Designing a minibinder against an AraC/XylS-type helix-turn-helix protein

The target was an HTH araC/xylS-type domain-containing protein from Pseudoalteromonas citrea.

Target sequence: MCERTLIRRFHKHVGLSPSAYVRLARLEKTKFLLRSTTDNFDIISAHVGYQDANALNKQFKAQYGTSMVQWRRIG

Starting binder sequence: SEKVDEIADIALGTGSSSRSEEEQIDRMFALLERLSREEKSALADKLIAYVRRNGRNSRAGRRALIVLASLAHRNRDSPEGRAIHRRLIDVLAE

Every structure and outcome below is a computed prediction, and none was measured in a laboratory.

In round 1, the binder changes Ile10Met and Asp90Leu were computed to be unfavorable. Ile10, in helix 1, had only grazed target Met1, while Asp90, in helix 5, had lain at the edge of target Lys29 and His47. The variant could not be placed reliably on the target. Removing an acid near a lysine may have mattered, but such light contacts explained little.

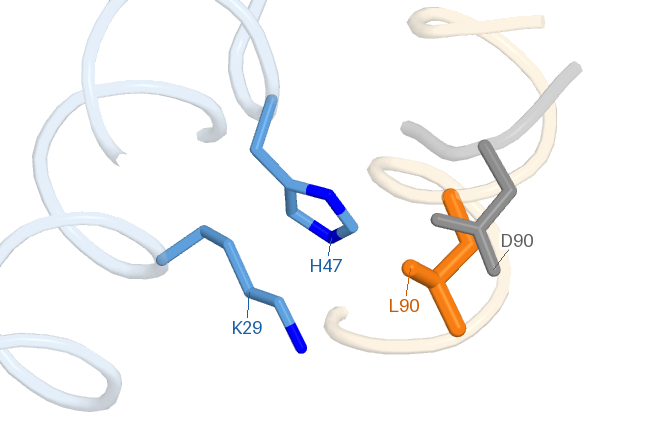
Asp90Leu near target Lys29 and His47, with the old side chain in gray, the new one in orange and target residues in blue. Each close-up shows one of several predicted models, with close polar atoms joined by dashes; the text counts only contacts that most of the models share.

Round 2 paired Ile89Val with Asp90Glu and gave a poorer predicted binder. Ile89, in helix 5, had rested against target Ala25, Arg26 and Lys29, and the variant had no dependable pose. Valine is one carbon smaller and may have covered that surface less well, although the longer acid at position 90 could also have been responsible.

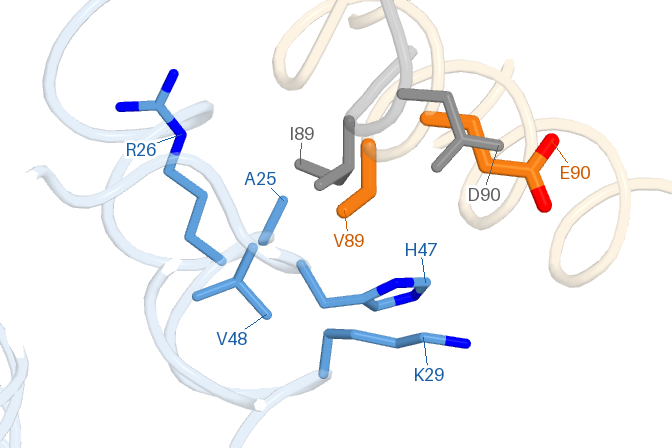
Ile89Val and Asp90Glu with target Ala25, Arg26, Lys29, His47 and Val48.

Glu21Ala, in round 3, was predicted to strengthen binding greatly. Glu21, in helix 2, had pressed against target Met1, Cys2 and Thr5 and hydrogen-bonded to the Cys2 backbone. Alanine only brushed Cys2, and binder Arg59 and Arg63 lost their hydrogen bonds to the Met1 backbone. A contact tally would thus have been misleading. Perhaps the bulky, charged glutamate had been costly to accommodate there, and alanine also favors a helix. This variant became the template.

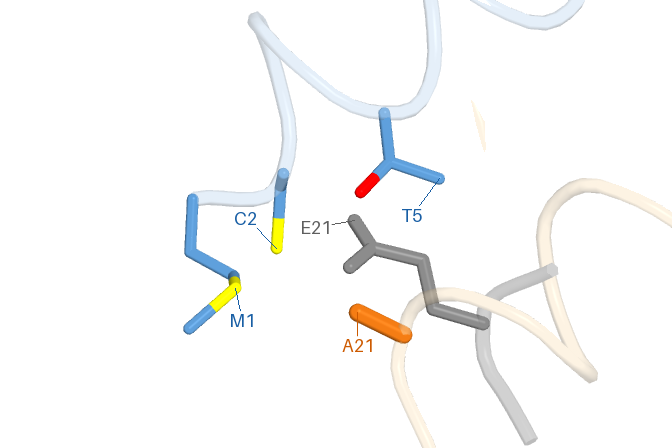
Glu21Ala beside target Met1, Cys2 and Thr5.

In round 4, Ile66Asn underperformed badly in silico. Ile66, in helix 4, had nestled among target Leu6, Phe10 and Pro18, and with asparagine no credible complex emerged. An amide probably suited this nonpolar patch poorly, since burying it sacrifices hydrogen bonds to water without offering replacements.

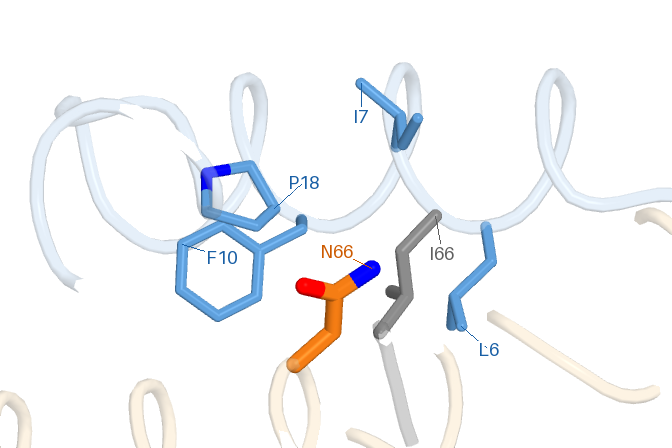
Ile66Asn among target Leu6, Ile7, Phe10 and Pro18.

Round 5 combined Ile25Trp and His85Leu, which were computed to be strongly unfavorable. Binder Ile25, in helix 2, had fitted against target Thr5, Leu6 and Arg9, and His85, in helix 5, against target Tyr21 and Ala25. The binding mode became uncertain. Tryptophan may have crowded a site sized for isoleucine, but the loss of the histidine ring was another candidate.

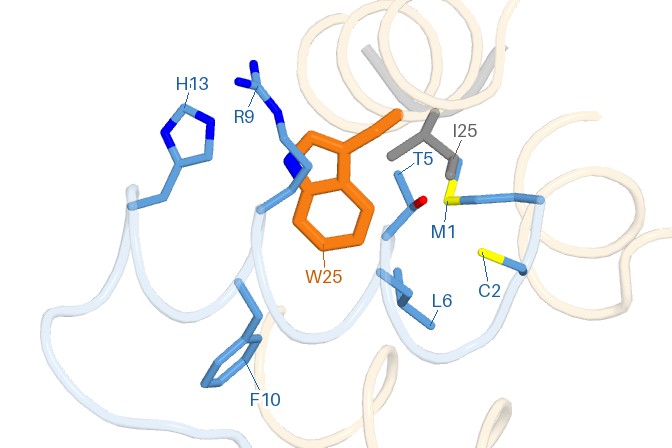
Ile25Trp with nearby target residues, including Thr5, Leu6 and Arg9.

Glu22His and Arg74Met, tested in round 6, were predicted to weaken binding. In helix 2, His22 kept the glutamate's contact with target Thr5 and added a hydrogen bond to target Arg8. In helix 4, Arg74 had skimmed target His13, whereas methionine made no lasting contact. The new bond may have been poor compensation for removing a negative charge beside target Arg8 and Arg9.

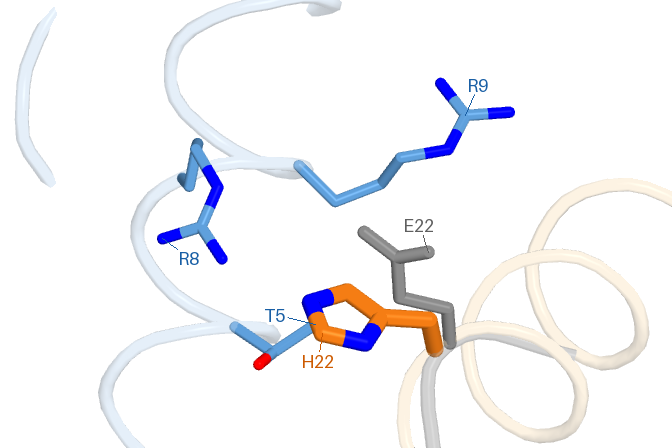
Glu22His beside target Thr5, Arg8 and Arg9.

Round 7 introduced His73Asn and His85Ile and produced a much poorer predicted binder. His73, in helix 4, had lain against target Val14 and Tyr21, and His85 had met the same tyrosine and target Ala25. Without these histidines, the model found no trustworthy arrangement. Neither replacement has a flat ring, which may have impaired packing around the tyrosine.

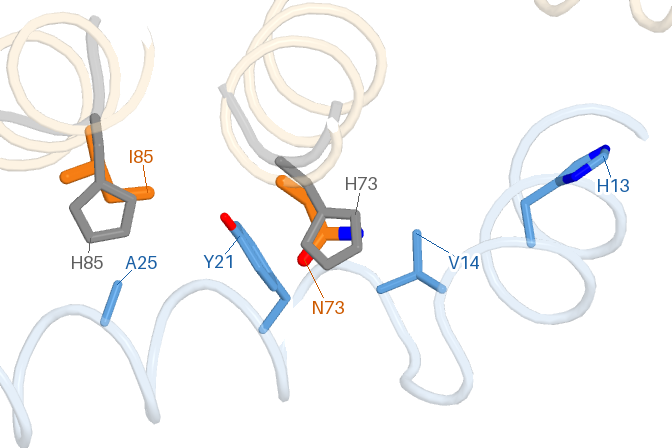
His73Asn and His85Ile with target His13, Val14, Tyr21 and Ala25.

In round 8, His73Tyr with Arg74Tyr also fell far short of the template in silico. The old side chains had contacted target Val14 and Tyr21 and, faintly, His13, but the new ones could not be positioned with confidence. If position 73 was responsible both here and in round 7, it needed something close to histidine's size and polarity, and a ring alone was insufficient.

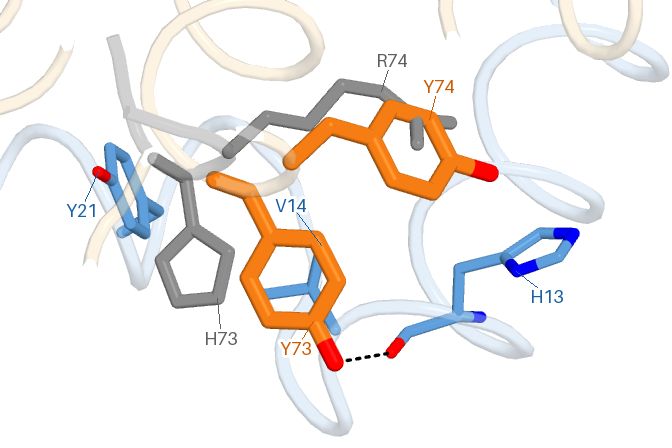
His73Tyr and Arg74Tyr near target His13, Val14 and Tyr21.

The single change in round 9, Met28Leu, was predicted to weaken binding sharply. Met28, in helix 2, had just reached target Leu6. Leucine had no persistent target contact, although binder Ile66 now touched target Ile7. These small differences did not account for so large an effect. Possibly the flexible, unbranched methionine had helped the binder's own helices fit together.

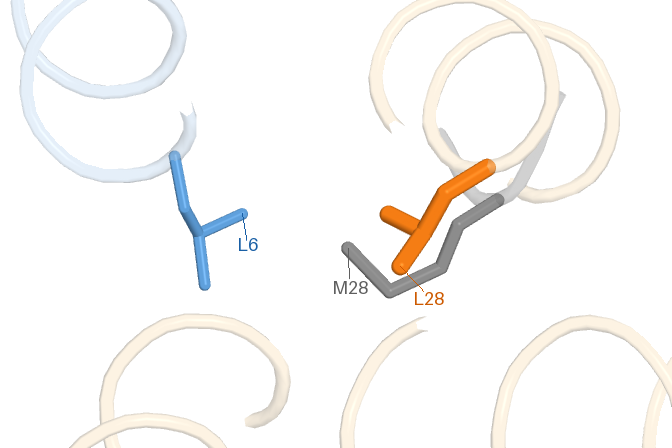
Met28Leu near target Leu6.

Round 10 brought Ala69Val and His85Trp, a pair computed to be highly unfavorable. Ala69, in helix 4, had sat against target Phe10 and Tyr21, with His85 also touching Tyr21. Both replacements added bulk near that tyrosine, and the complex was no longer well defined. Crowding was plausible, particularly from a branched valine where only a methyl group had been.

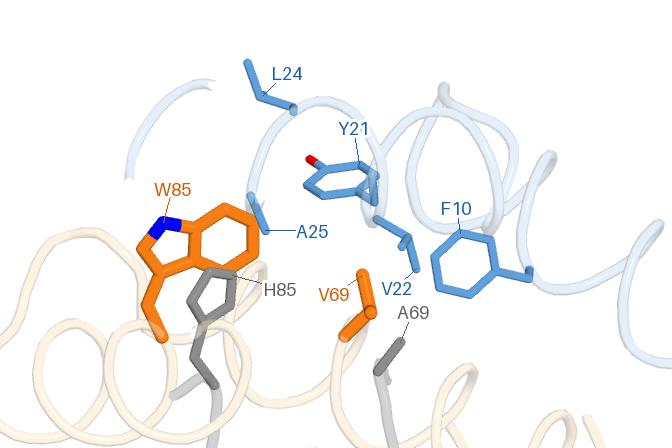
Ala69Val and His85Trp with target Phe10, Tyr21, Val22, Leu24 and Ala25.

In round 11, Leu65Trp and Ser70Leu, both in helix 4, outperformed the template in silico. Leu65 had made no consistent target contact, but tryptophan spread across target Pro18, Tyr21 and Val22. Leu70 met target Phe10, as serine had, with a larger nonpolar surface. Binder Arg59 gained a salt bridge to target Glu3, while Arg63 and His73 hydrogen-bonded to the backbones of target Met1 and His13, respectively. Binder Phe29 lost contact with target Leu6, and His73 with Tyr21. Fuller coverage of the hydrophobic face was the likely benefit, and both changes were carried forward.

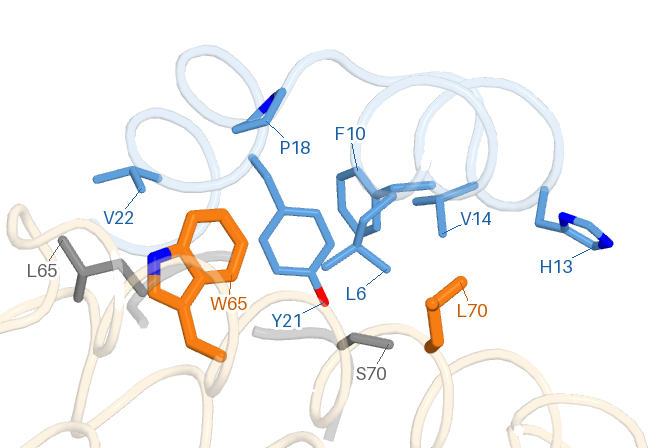
Leu65Trp and Ser70Leu against a target surface including Phe10, Pro18, Tyr21 and Val22.

Round 12 tried Arg59Asn and Ala93Glu, which were computed to be roughly neutral. In helix 4, Asn59 gave up the salt bridge and scarcely reached target Glu3, though binder Arg62 now packed there. In helix 5, Glu93 leaned on target Val48, whereas alanine had touched target Lys29. Binder His85 switched its hydrogen bond from target Glu28 to Tyr21, amid other rearrangements around that tyrosine. Gains and losses may have canceled, and the template was retained.

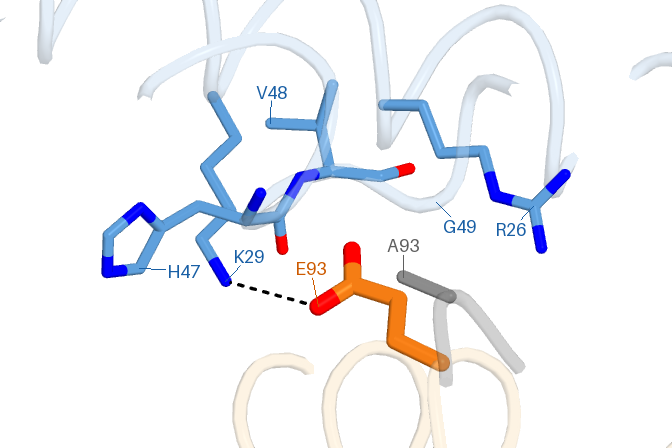
Ala93Glu near target Lys29, His47 and Val48, with the old binder laid onto the new pose.

Ile10Val and Arg56Phe made a poorer predicted binder in round 13. Val10 lost the faint touch on target Met1. Arg56, in a loop, had stood near the like-charged target Arg26, and phenylalanine removed that charge without finding a stable contact. Despite added packing by binder His73, His85 and Ile89, Glu22 lost a salt bridge to target Arg9, Trp65 left target Tyr21, and His73 lost its backbone hydrogen bond. Any relief from repulsion was apparently outweighed.

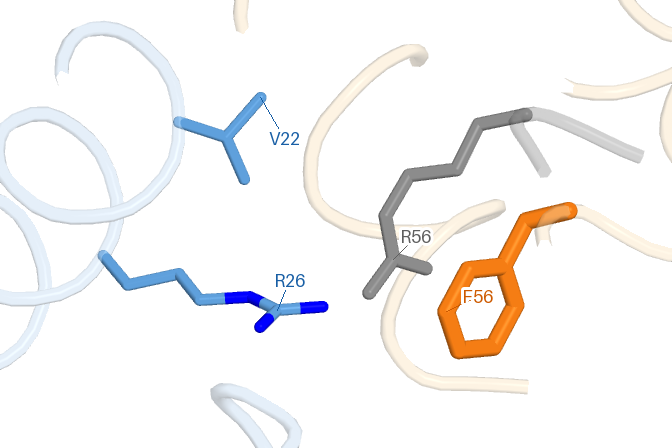
Arg56Phe near target Val22 and Arg26.

In round 14, Asp26Val and Ile89Lys were predicted to weaken binding severely. Asp26, in helix 2, had formed a salt bridge with target Arg9, and Ile89 had covered target Ala25, Glu28 and Lys29. No convincing pose remained. Either change could have been costly, since one removed a complementary charge and the other put a positive charge on a packing site beside a target lysine.

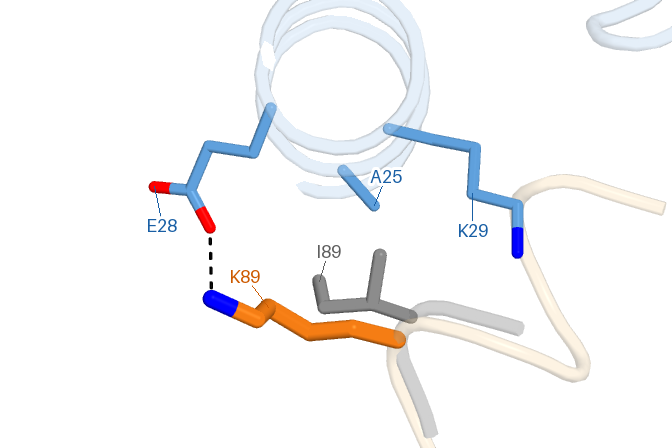
Ile89Lys with target Ala25, Glu28 and Lys29.

Round 15 combined Phe29Leu and Leu70Met and was computed to be favorable. Binder Phe29, in helix 2, had packed against target Arg9 and His13, which leucine touched only lightly. Met70 kept the contact with target Phe10 and extended to Arg9. The smaller residue at position 29 may have made room for methionine to lie along the arginine's hydrocarbon stem. Both changes entered the template.

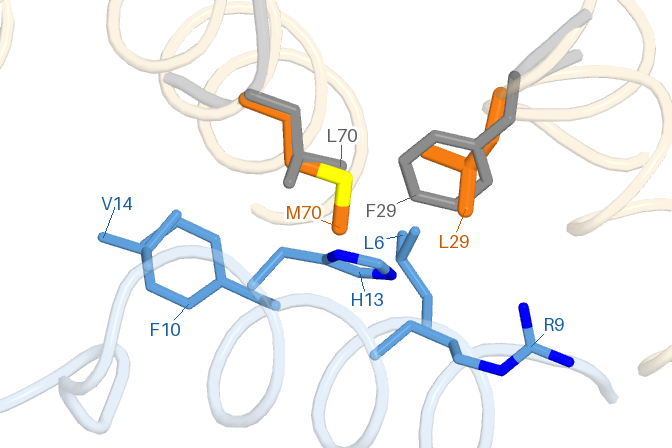
Phe29Leu and Leu70Met with target Leu6, Arg9, Phe10, His13 and Val14.

Arg63Trp and Val67Leu, both in helix 4, underperformed by a wide margin in silico in round 16. Each original residue had rested on target Leu6. Trp63 kept that contact and added target Met1 and Glu3, but Leu67 lost its hold. Binder Met70 reached target His13, while Arg59 lost its salt bridge to Glu3. The bulkier pair may have disturbed the fit around Leu6 despite the extra contacts.

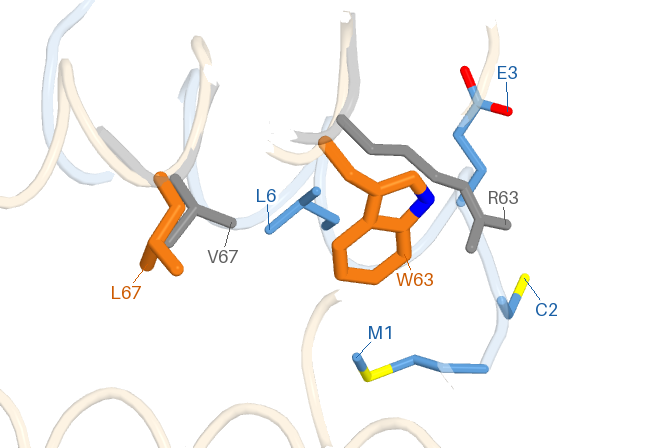
Arg63Trp and Val67Leu beside target Met1, Cys2, Glu3 and Leu6.

In round 17, Trp65Phe with Met70Leu gave a far poorer predicted binder. Phe65 retained target Val22 but no longer covered Pro18 or Tyr21, and Leu70 kept target Phe10 but lost Arg9. Binder His85 gained a hydrogen bond to Tyr21, but Ala21's packing on target Cys2, Arg59's salt bridge and His73's backbone hydrogen bond disappeared. Since leucine had served at position 70 in round 11, the smaller ring was the likelier cause, although position 29 had changed in the meantime.

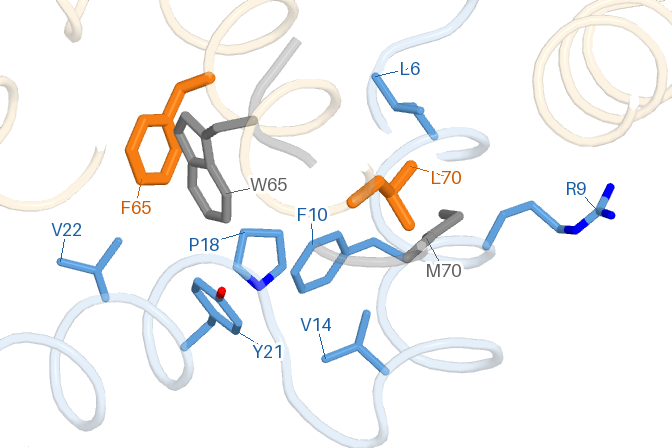
Trp65Phe and Met70Leu with target residues including Arg9, Phe10, Pro18, Tyr21 and Val22.

Round 18 tested Ile10Leu and Arg63Ala, which left predicted binding about the same. Leu10 grazed target Met1, which isoleucine had not steadily reached in this template, and Ala63 kept only a trace of the arginine's contact with target Leu6. Binder Gln24 picked up Met1, while Ala21, Arg59 and Met70 lost contacts with target Cys2, Glu3 and Arg9, respectively. Arg63 therefore seemed dispensable in this combination, but the template stayed as it was.

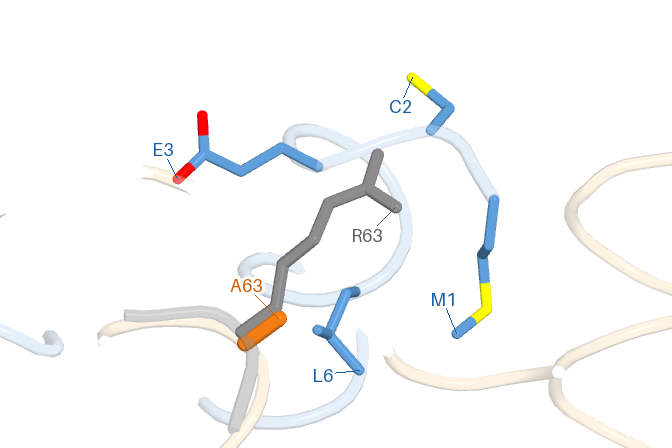
Arg63Ala near target Met1, Cys2, Glu3 and Leu6.

In round 19, Leu88Val was computed to be unfavorable. Leu88, in helix 5, had packed against target Tyr21, which the shorter valine hardly reached, and binder Met70 also lost contact with target Arg9. Leucine's extra reach probably mattered, as may its greater preference for helices.

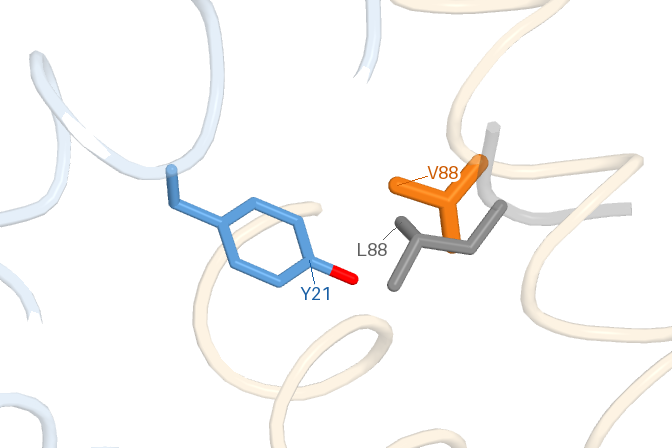
Leu88Val beside target Tyr21.

The best design was the template from round 15, which differed from the start by Glu21Ala, Phe29Leu, Leu65Trp and Ser70Met. It was a far better predicted binder than the starting design and had a confidently modelled interface.

Final binder sequence: SEKVDEIADIALGTGSSSRSAEEQIDRMLALLERLSREEKSALADKLIAYVRRNGRNSRAGRRAWIVLAMLAHRNRDSPEGRAIHRRLIDVLAE

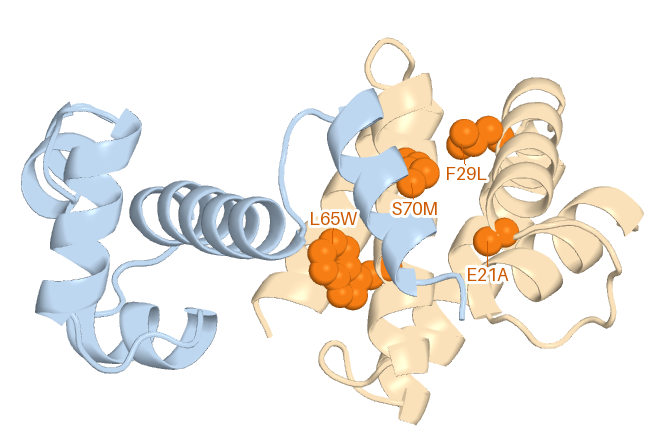
The final complex, with the target in pale blue, the binder in pale orange and side chains that differ from the start as orange spheres.

The predictions favored a closely fitted hydrophobic center, carried mainly by binder helix 4. Ile66 supplied a nonpolar side chain for target Leu6, Phe10 and Pro18, Trp65 a broad ring for target Pro18, Tyr21 and Val22, and Met70 a flexible chain for target Arg9 and Phe10, with Ala69 remaining small. Binder Ile25, Leu88 and Ile89 extended this packing with medium-sized aliphatic groups. Alanine was preferred to glutamate at binder position 21, and methionine to leucine at position 28.

Around that center, the favored design placed binder Glu22 and Asp26 opposite target Arg8 and Arg9, binder Arg59 and Arg62 opposite target Glu3, and binder Asp90 opposite target Lys29. It also kept His73 and His85, hydrogen-bonded to the target His13 backbone and Glu28, respectively. The predictions argued against a polar residue at binder position 66 or a shorter one at 88. Less certainly, because those changes came in pairs, they disfavored replacing either histidine, removing the acids facing the target's arginines, shrinking Trp65, or adding bulk at binder positions 25, 63, 67 and 69.